User: My target is a DUF3850 domain-containing protein from Lactobacillus, and my binder is a nanobody.

Target: MEKKTRKVLEKPRGVHILKIQPEYFRAQAEGKKNFEIRKNDRNFNVGDELWLREYDPKAEAYTENSLVVKVTYITSYMQQKDYVVLGTKLEAFVCSRCHDECEPEETTKLSNGEYICDFCKFILKEDEQ

Starting design: EVQLVESGGGLVQPGGSLRLSCAASGFTIRNYIMGWFRQAPGQEREFVALIVGGGRFRDYSDSARGRFTISRDNAKNTVYLQMNSLKPEDTGVYFCAALDYRYDVLPENYEYWGQGTQVTVSS

Folding the sequences together gives this model.
Amino acid sequence: MEKKTRKVLEKPRGVHILKIQPEYFRAQAEGKKNFEIRKNDRNFNVGDELWLREYDPKAEAYTENSLVVKVTYITSYMQQKDYVVLGTKLEAFVCSRCHDECEPEETTKLSNGEYICDFCKFILKEDEQ
Amino acid sequence: EVQLVESGGGLVQPGGSLRLSCAASGFTIRNYIMGWFRQAPGQEREFVALIVGGGRFRDYSDSARGRFTISRDNAKNTVYLQMNSLKPEDTGVYFCAALDYRYDVLPENYEYWGQGTQVTVSS
Repeated sequence: MEKKTRKVLEKPRGVHILKIQPEYFRAQAEGKKNFEIRKNDRNFNVGDELWLREYDPKAEAYTENSLVVKVTYITSYMQQKDYVVLGTKLEAFVCSRCHDECEPEETTKLSNGEYICDFCKFILKEDEQ
Repeated sequence: EVQLVESGGGLVQPGGSLRLSCAASGFTIRNYIMGWFRQAPGQEREFVALIVGGGRFRDYSDSARGRFTISRDNAKNTVYLQMNSLKPEDTGVYFCAALDYRYDVLPENYEYWGQGTQVTVSS
């Protein structure tokens, strides 16, 4: 009865790592988008965190940008089969230079599209001198 | 050139604690997702914990959550795994591994691996 099969690597419940295309990343980062529509191929729950990693499909590569949102609400109302709407709240950015989590209010978007923390912003100003 | 060297393993009784260390050389861990994996006898290697950037984002397997804590000291280029409330099923070889920040978080994408340190939990 008990299965002794090989253990598949699983992410612990409460944390999900997802790709997000640049347009949608920018909308989340700017506070214009506070939801995600996803196939529920995971066990999403309210209170879970989503680490949204910006992925450029043209370059077929991740960028240096990512952010963390918390799932605040879940509904399948009027969705296609197996799809859910996840309400999200932006919790943090991950600095593209130092990779520390930083508060949204302590994060700056550079002209090149990078999101950096206050410390890395200070370092850039010193290097420019 | 690149090396990950684990230490701190040993024999411990159930309920005991161990702190594993992973010293990295040849690269800066700050720019990598660092992880711990373990392999029990006769089993496949399994994920235990990972840590990103400055250490505020951390993730754990179900078996590790609440008992183990991953941490890092970027100045010492070292990653740690504090293991508390150890159980016999935690027995195995523990590996430190590094994943380039730009790849999917999957076991096969971890680029650098240490040789492992043995942890044995038995009475």

How does the design sit?

Reply: All structures and outcomes here are model predictions, unverified by measurement. Numbering is sequential along each chain, with no antibody scheme.

The binder's I33, V52, F57 and Y101 gather around target W51, on a strand. CDR1 also meets target C98 and H99, CDR2 reaches the acidic stretch around target E101, and CDR3 spans target I17, R53, Y62 and E64. This is our first template, the best design so far, against which each mutant is judged.

User: What do G54H and V105M do together?

Reply: In CDR2, G54's backbone hydrogen-bonds to target D100; in CDR3, V105 rests against target I17. The mutant ranks worse and has no reliable pose. Either larger side chain might crowd the interface, but their effects can't be separated.

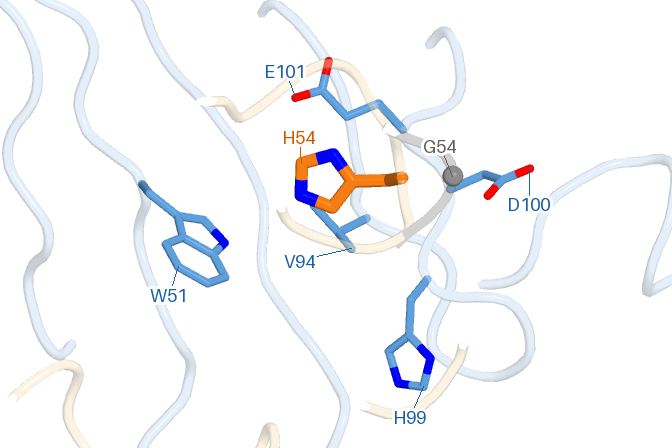
G54H laid onto the template's pose, with the old residue gray, the new one orange, and target residues including H99, D100 and E101 blue. Throughout, dashed lines are the polar contacts of just the one model drawn; the text counts only contacts that most of the models share.

User: And R56S?

Reply: R56 in CDR2 lies against target E101 and forms a salt bridge with target E103. The swap is predicted to be neutral and isn't kept. Serine still touches E101, so the bridge seems dispensable.

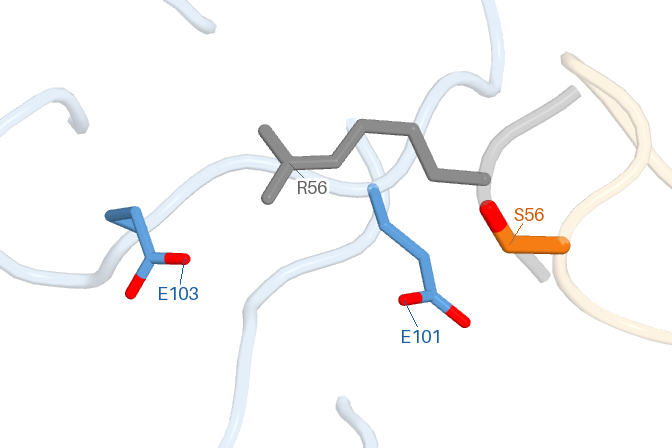
R56S beside target E101 and E103.

User: What about Y101D?

Reply: Y101 in CDR3 contacts target W51 and H99, hydrogen-bonds to target S66, and bonds through its backbone to target R53. Aspartate is computed to be strongly unfavorable. No dependable pose emerges, probably because a small, charged group cannot replace a ring among aromatic neighbors.

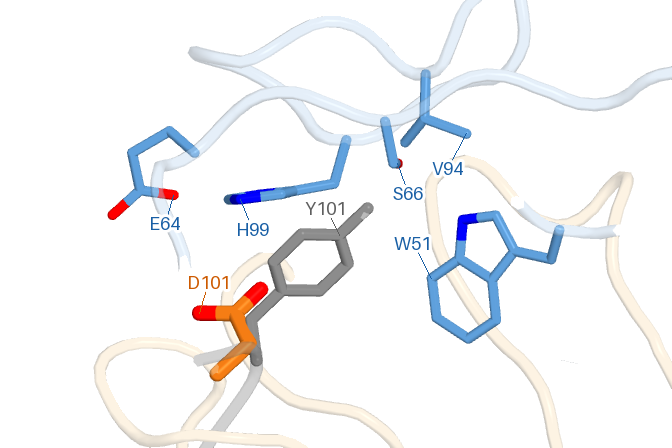
Y101D laid onto the template's pose, near target W51, S66 and H99.

User: How does Y101L fare against those same target rings?

Reply: It is predicted to bind worse, and its placement is uncertain. Leucine is hydrophobic but lacks the flat face that may suit this site.

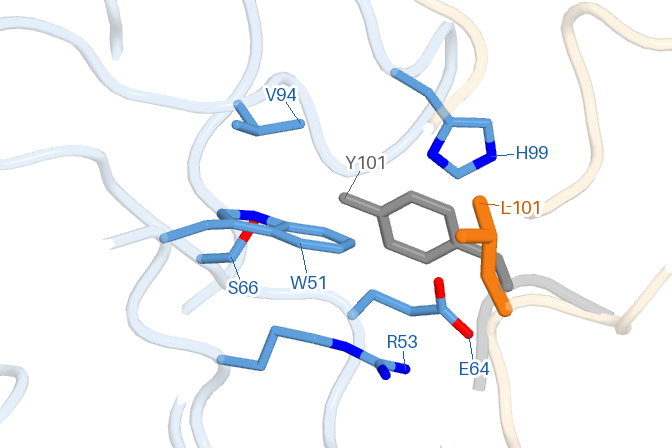
Y101L near target W51, R53 and H99.

User: And Y101R, replacing that tyrosine with a positive charge?

Reply: It ranks far worse, again without a trustworthy pose. Both charges fare badly, suggesting that this site shields them from water at a cost.

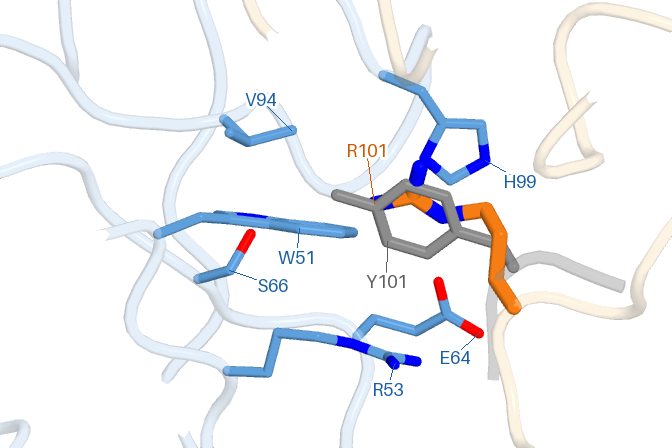
Y101R near target W51, E64 and H99.

User: What about Y101F?

Reply: This removes only the hydroxyl, the likely partner of target S66. It is predicted to be deleterious, with the pose unresolved. That bond may help position the loop in this template.

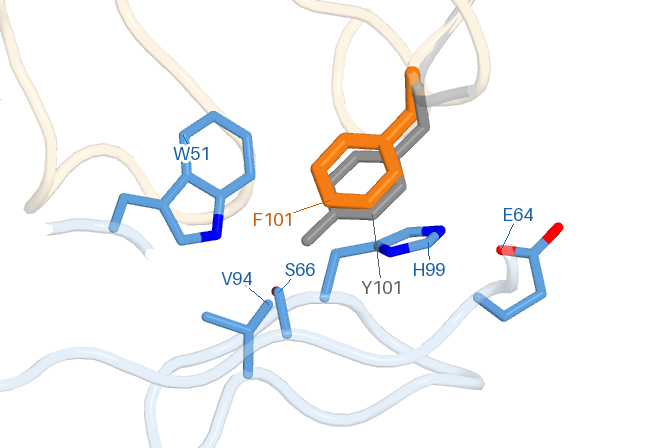
Y101F near target W51, S66 and H99.

User: What does G53H do?

Reply: G53 in CDR2 only grazes target H99 and D100. Histidine is expected to reduce affinity sharply, and the binder cannot be placed reliably. There may be little room for a side chain, or the loop may need glycine's flexibility.

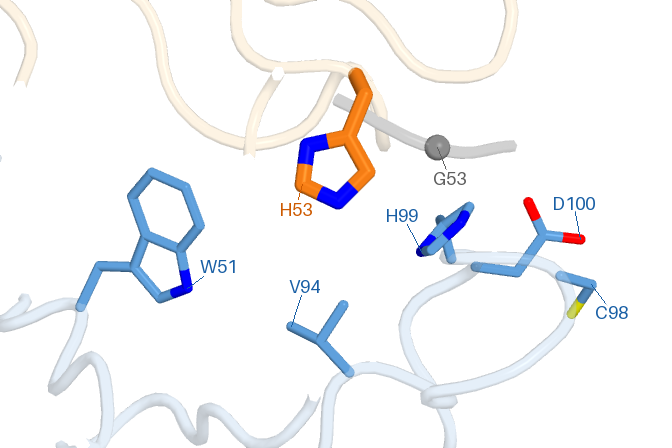
G53H near target C98, H99 and D100.

User: And R102L with Y103E?

Reply: In CDR3, R102 leans on target E64, and Y103's backbone hydrogen-bonds to target R53. The pair is computed to be favorable and becomes the template. Both contacts persist, so they don't explain the gain, and this mutant alone can't assign credit.

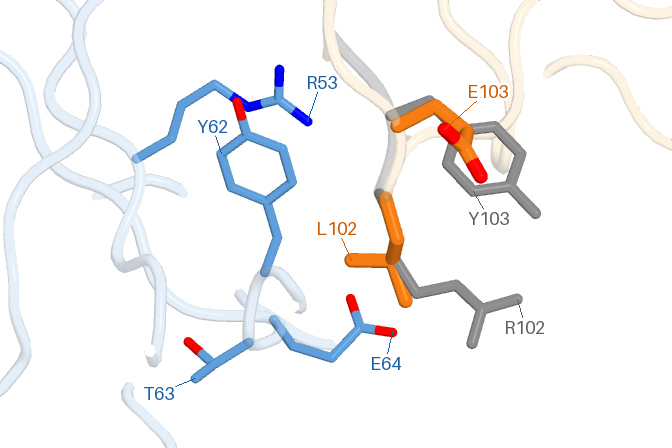
R102L and Y103E beside target R53, Y62 and E64.

User: What does R56S do in this template?

Reply: Here R56 forms salt bridges with target E49, E91 and E101. The mutant ranks better and is carried forward. Serine only brushes target E101, and binder F57 loses its backbone bond to that residue. Lost contacts don't account for an improvement, but the once-neutral swap evidently depends on context.

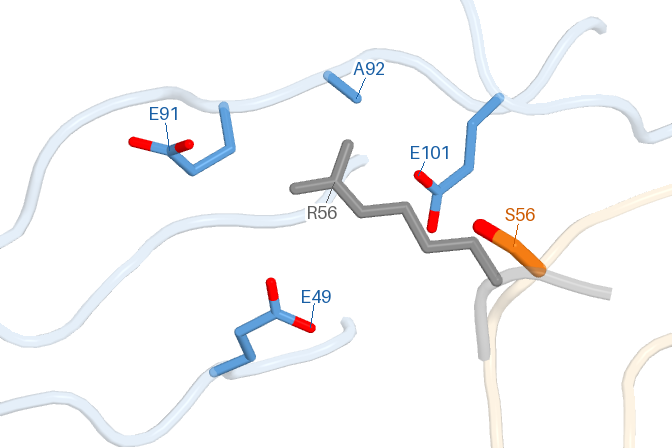
R56S near target E49, E91 and E101.

User: What if L102R restores the arginine?

Reply: L102 sits against target E64. The reversal is predicted to bind far worse, although arginine adds a salt bridge to E64 and binder F57 gains contact with target V68. So leucine matters here, and it stays. Perhaps the bridge doesn't repay the cost of desolvating and immobilizing arginine.

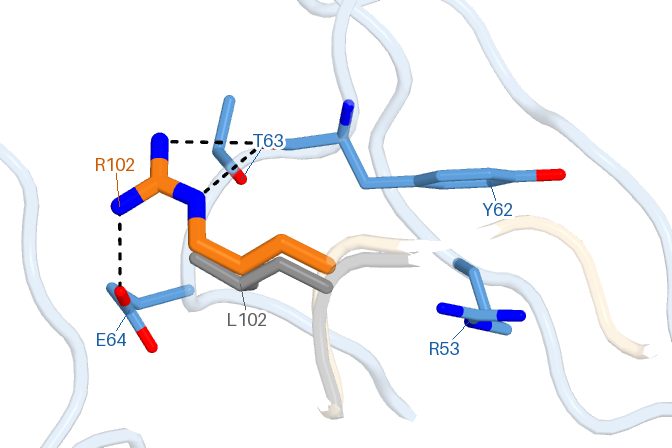
L102R beside target Y62, T63 and E64.

User: How about F57I?

Reply: F57 in CDR2 covers target V15, I17 and W51. The swap is expected to enhance affinity and joins the template. Isoleucine contacts target W51, V68 and E101, so its compact, branched shape may fit that side of the patch better.

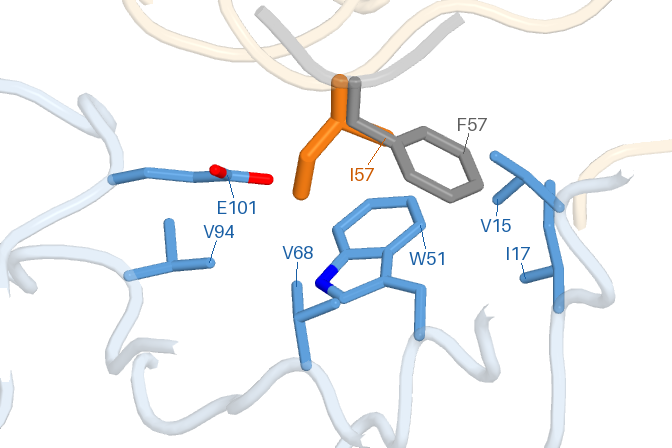
F57I among target V15, I17, W51, V68 and E101.

User: And V52T?

Reply: V52 in CDR2 presses against target W51. Threonine is computed to be unfavorable. It keeps that contact, while binder R30 trades a backbone bond to target H99 for a salt bridge with target D100, and binder N31 meets H99. A hydroxyl probably suits the tryptophan less than valine's methyl does.

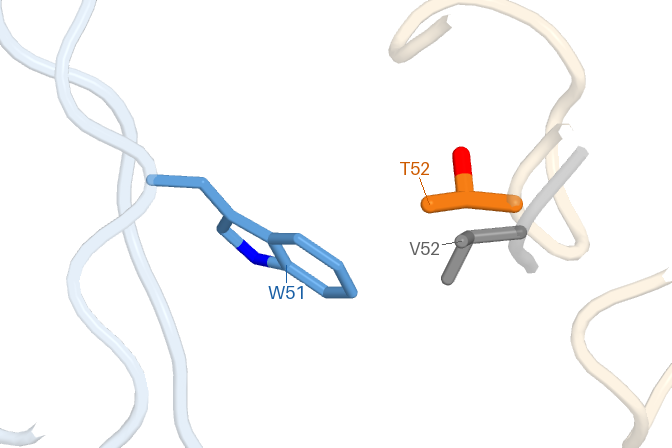
V52T against target W51.

User: What about S56Q with L102R?

Reply: S56 touches target E101, and L102 touches target E64. This mutant ranks worse. Glutamine additionally reaches target V8 and the backbone of target R6, and arginine pairs with E64. Among other shifts, binder R30 nears the like-charged target K3, and framework R65 leaves target P12. L102R is the likelier cause, given its effect alone, but glutamine's share is unknown.

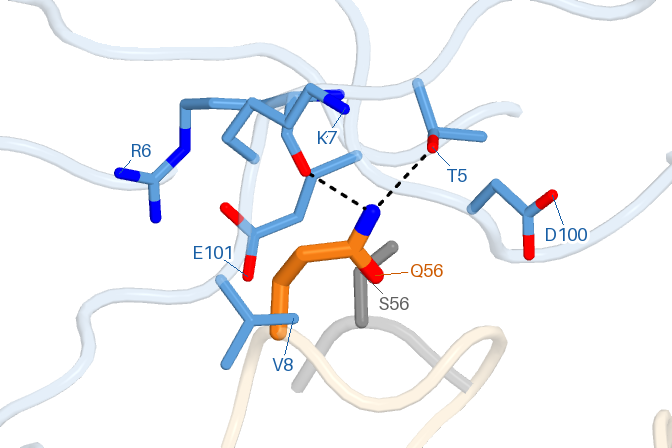
S56Q near target R6, V8 and E101.

User: And S56T, at that same contact with target E101?

Reply: It is predicted to be neutral, so serine stays. Threonine adds a hydrogen bond to E101's backbone, while binder I57 loses target V68; the two may offset each other.

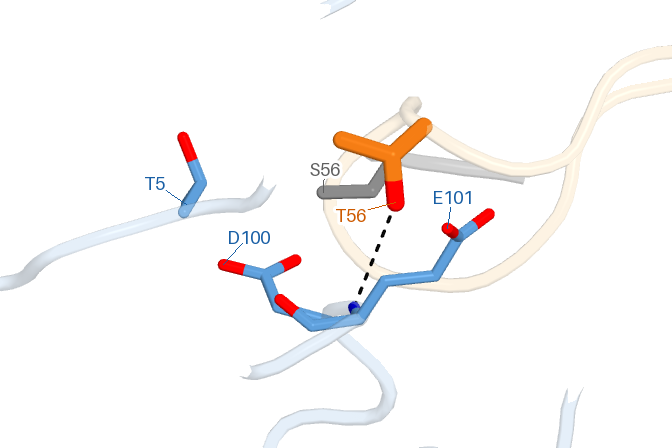
S56T near target T5, D100 and E101.

User: What does V105D do?

Reply: V105 makes a hydrophobic contact with target I17. Aspartate is predicted to be deleterious. It hardly reaches I17, and the interface shifts: binder L50 and R58 meet target I17 and V15 respectively, while losses include binder E103's backbone bond to target R53. A charge probably fits this nonpolar spot poorly.

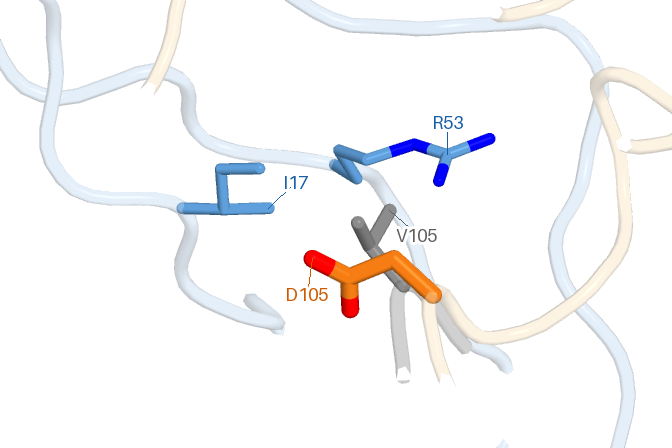
V105D near target I17 and R53.

User: How about G53T?

Reply: G53 now skims target C98 and H99. The mutant is predicted to bind worse. Threonine settles against H99, but binder R30 loses its backbone bond there. As with histidine, a side chain may disturb a tight junction.

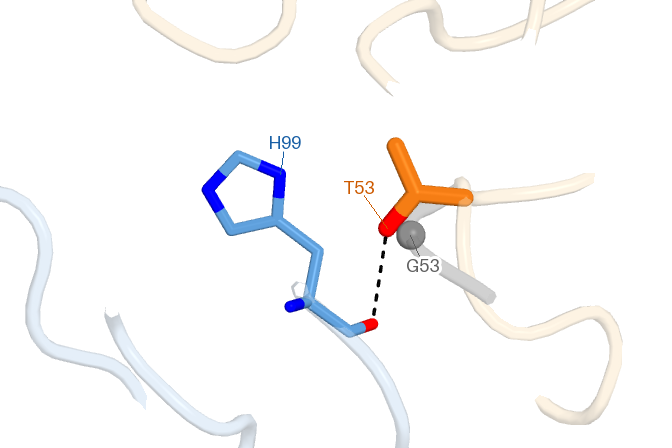
G53T beside target H99.

User: And Y101F in the current template?

Reply: Y101 still contacts target W51, H99 and R53, but no longer bonds to target S66. The mutant ranks about the same, so tyrosine stays. Phenylalanine preserves those contacts, while binder N31 gains target H99 and binder I57 a backbone bond to target E101. With the S66 bond already gone, the ring seems sufficient.

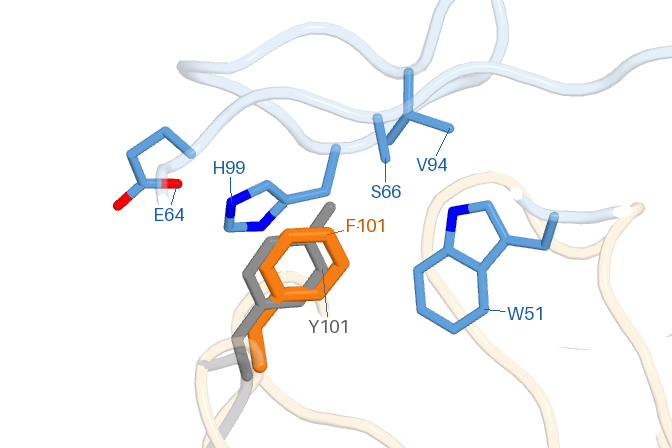
Y101F among target W51, S66 and H99.

User: Which design is best overall?

Reply: The one carrying R56S, F57I, R102L and Y103E. It ranks far better than the start, and its interface is predicted with confidence.

Final design: EVQLVESGGGLVQPGGSLRLSCAASGFTIRNYIMGWFRQAPGQEREFVALIVGGGSIRDYSDSARGRFTISRDNAKNTVYLQMNSLKPEDTGVYFCAALDYLEDVLPENYEYWGQGTQVTVSS

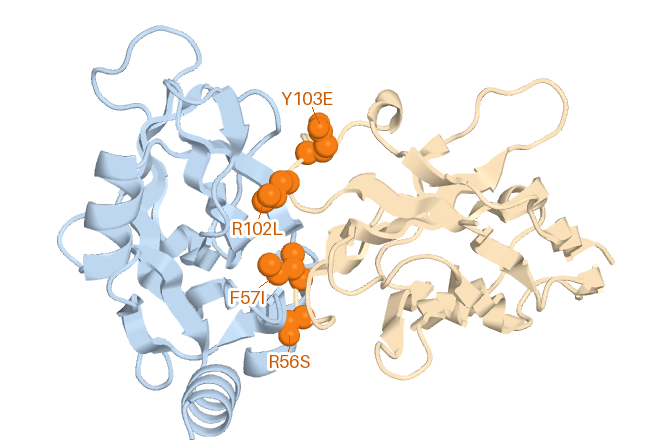
The final complex, with the target pale blue, the binder pale orange, and side chains changed from the start as orange spheres.

User: What does this target want from a binder?

Reply: The predictions favor a hydrophobic cluster around target W51: valine at binder position 52, isoleucine at 57 and an aromatic ring at 101. Around it, they favor leucine at 102 against target E64, valine at 105 against target I17, serine or threonine at 56, and glycine at 53.

Binder E103 holds target R53 through its backbone, and its side chain's role is unresolved. Binder R30, I33 and D104 also carry modelled contacts, with target C98, W51 and the K19/Y62 pair respectively, but no swap tests them.

The predictions argue against charge at binder position 101, aspartate at 105, a polar group at 52, bulk at 53 and arginine at 102. Even beside acidic target residues, an added salt bridge is no guarantee of a better-ranked design.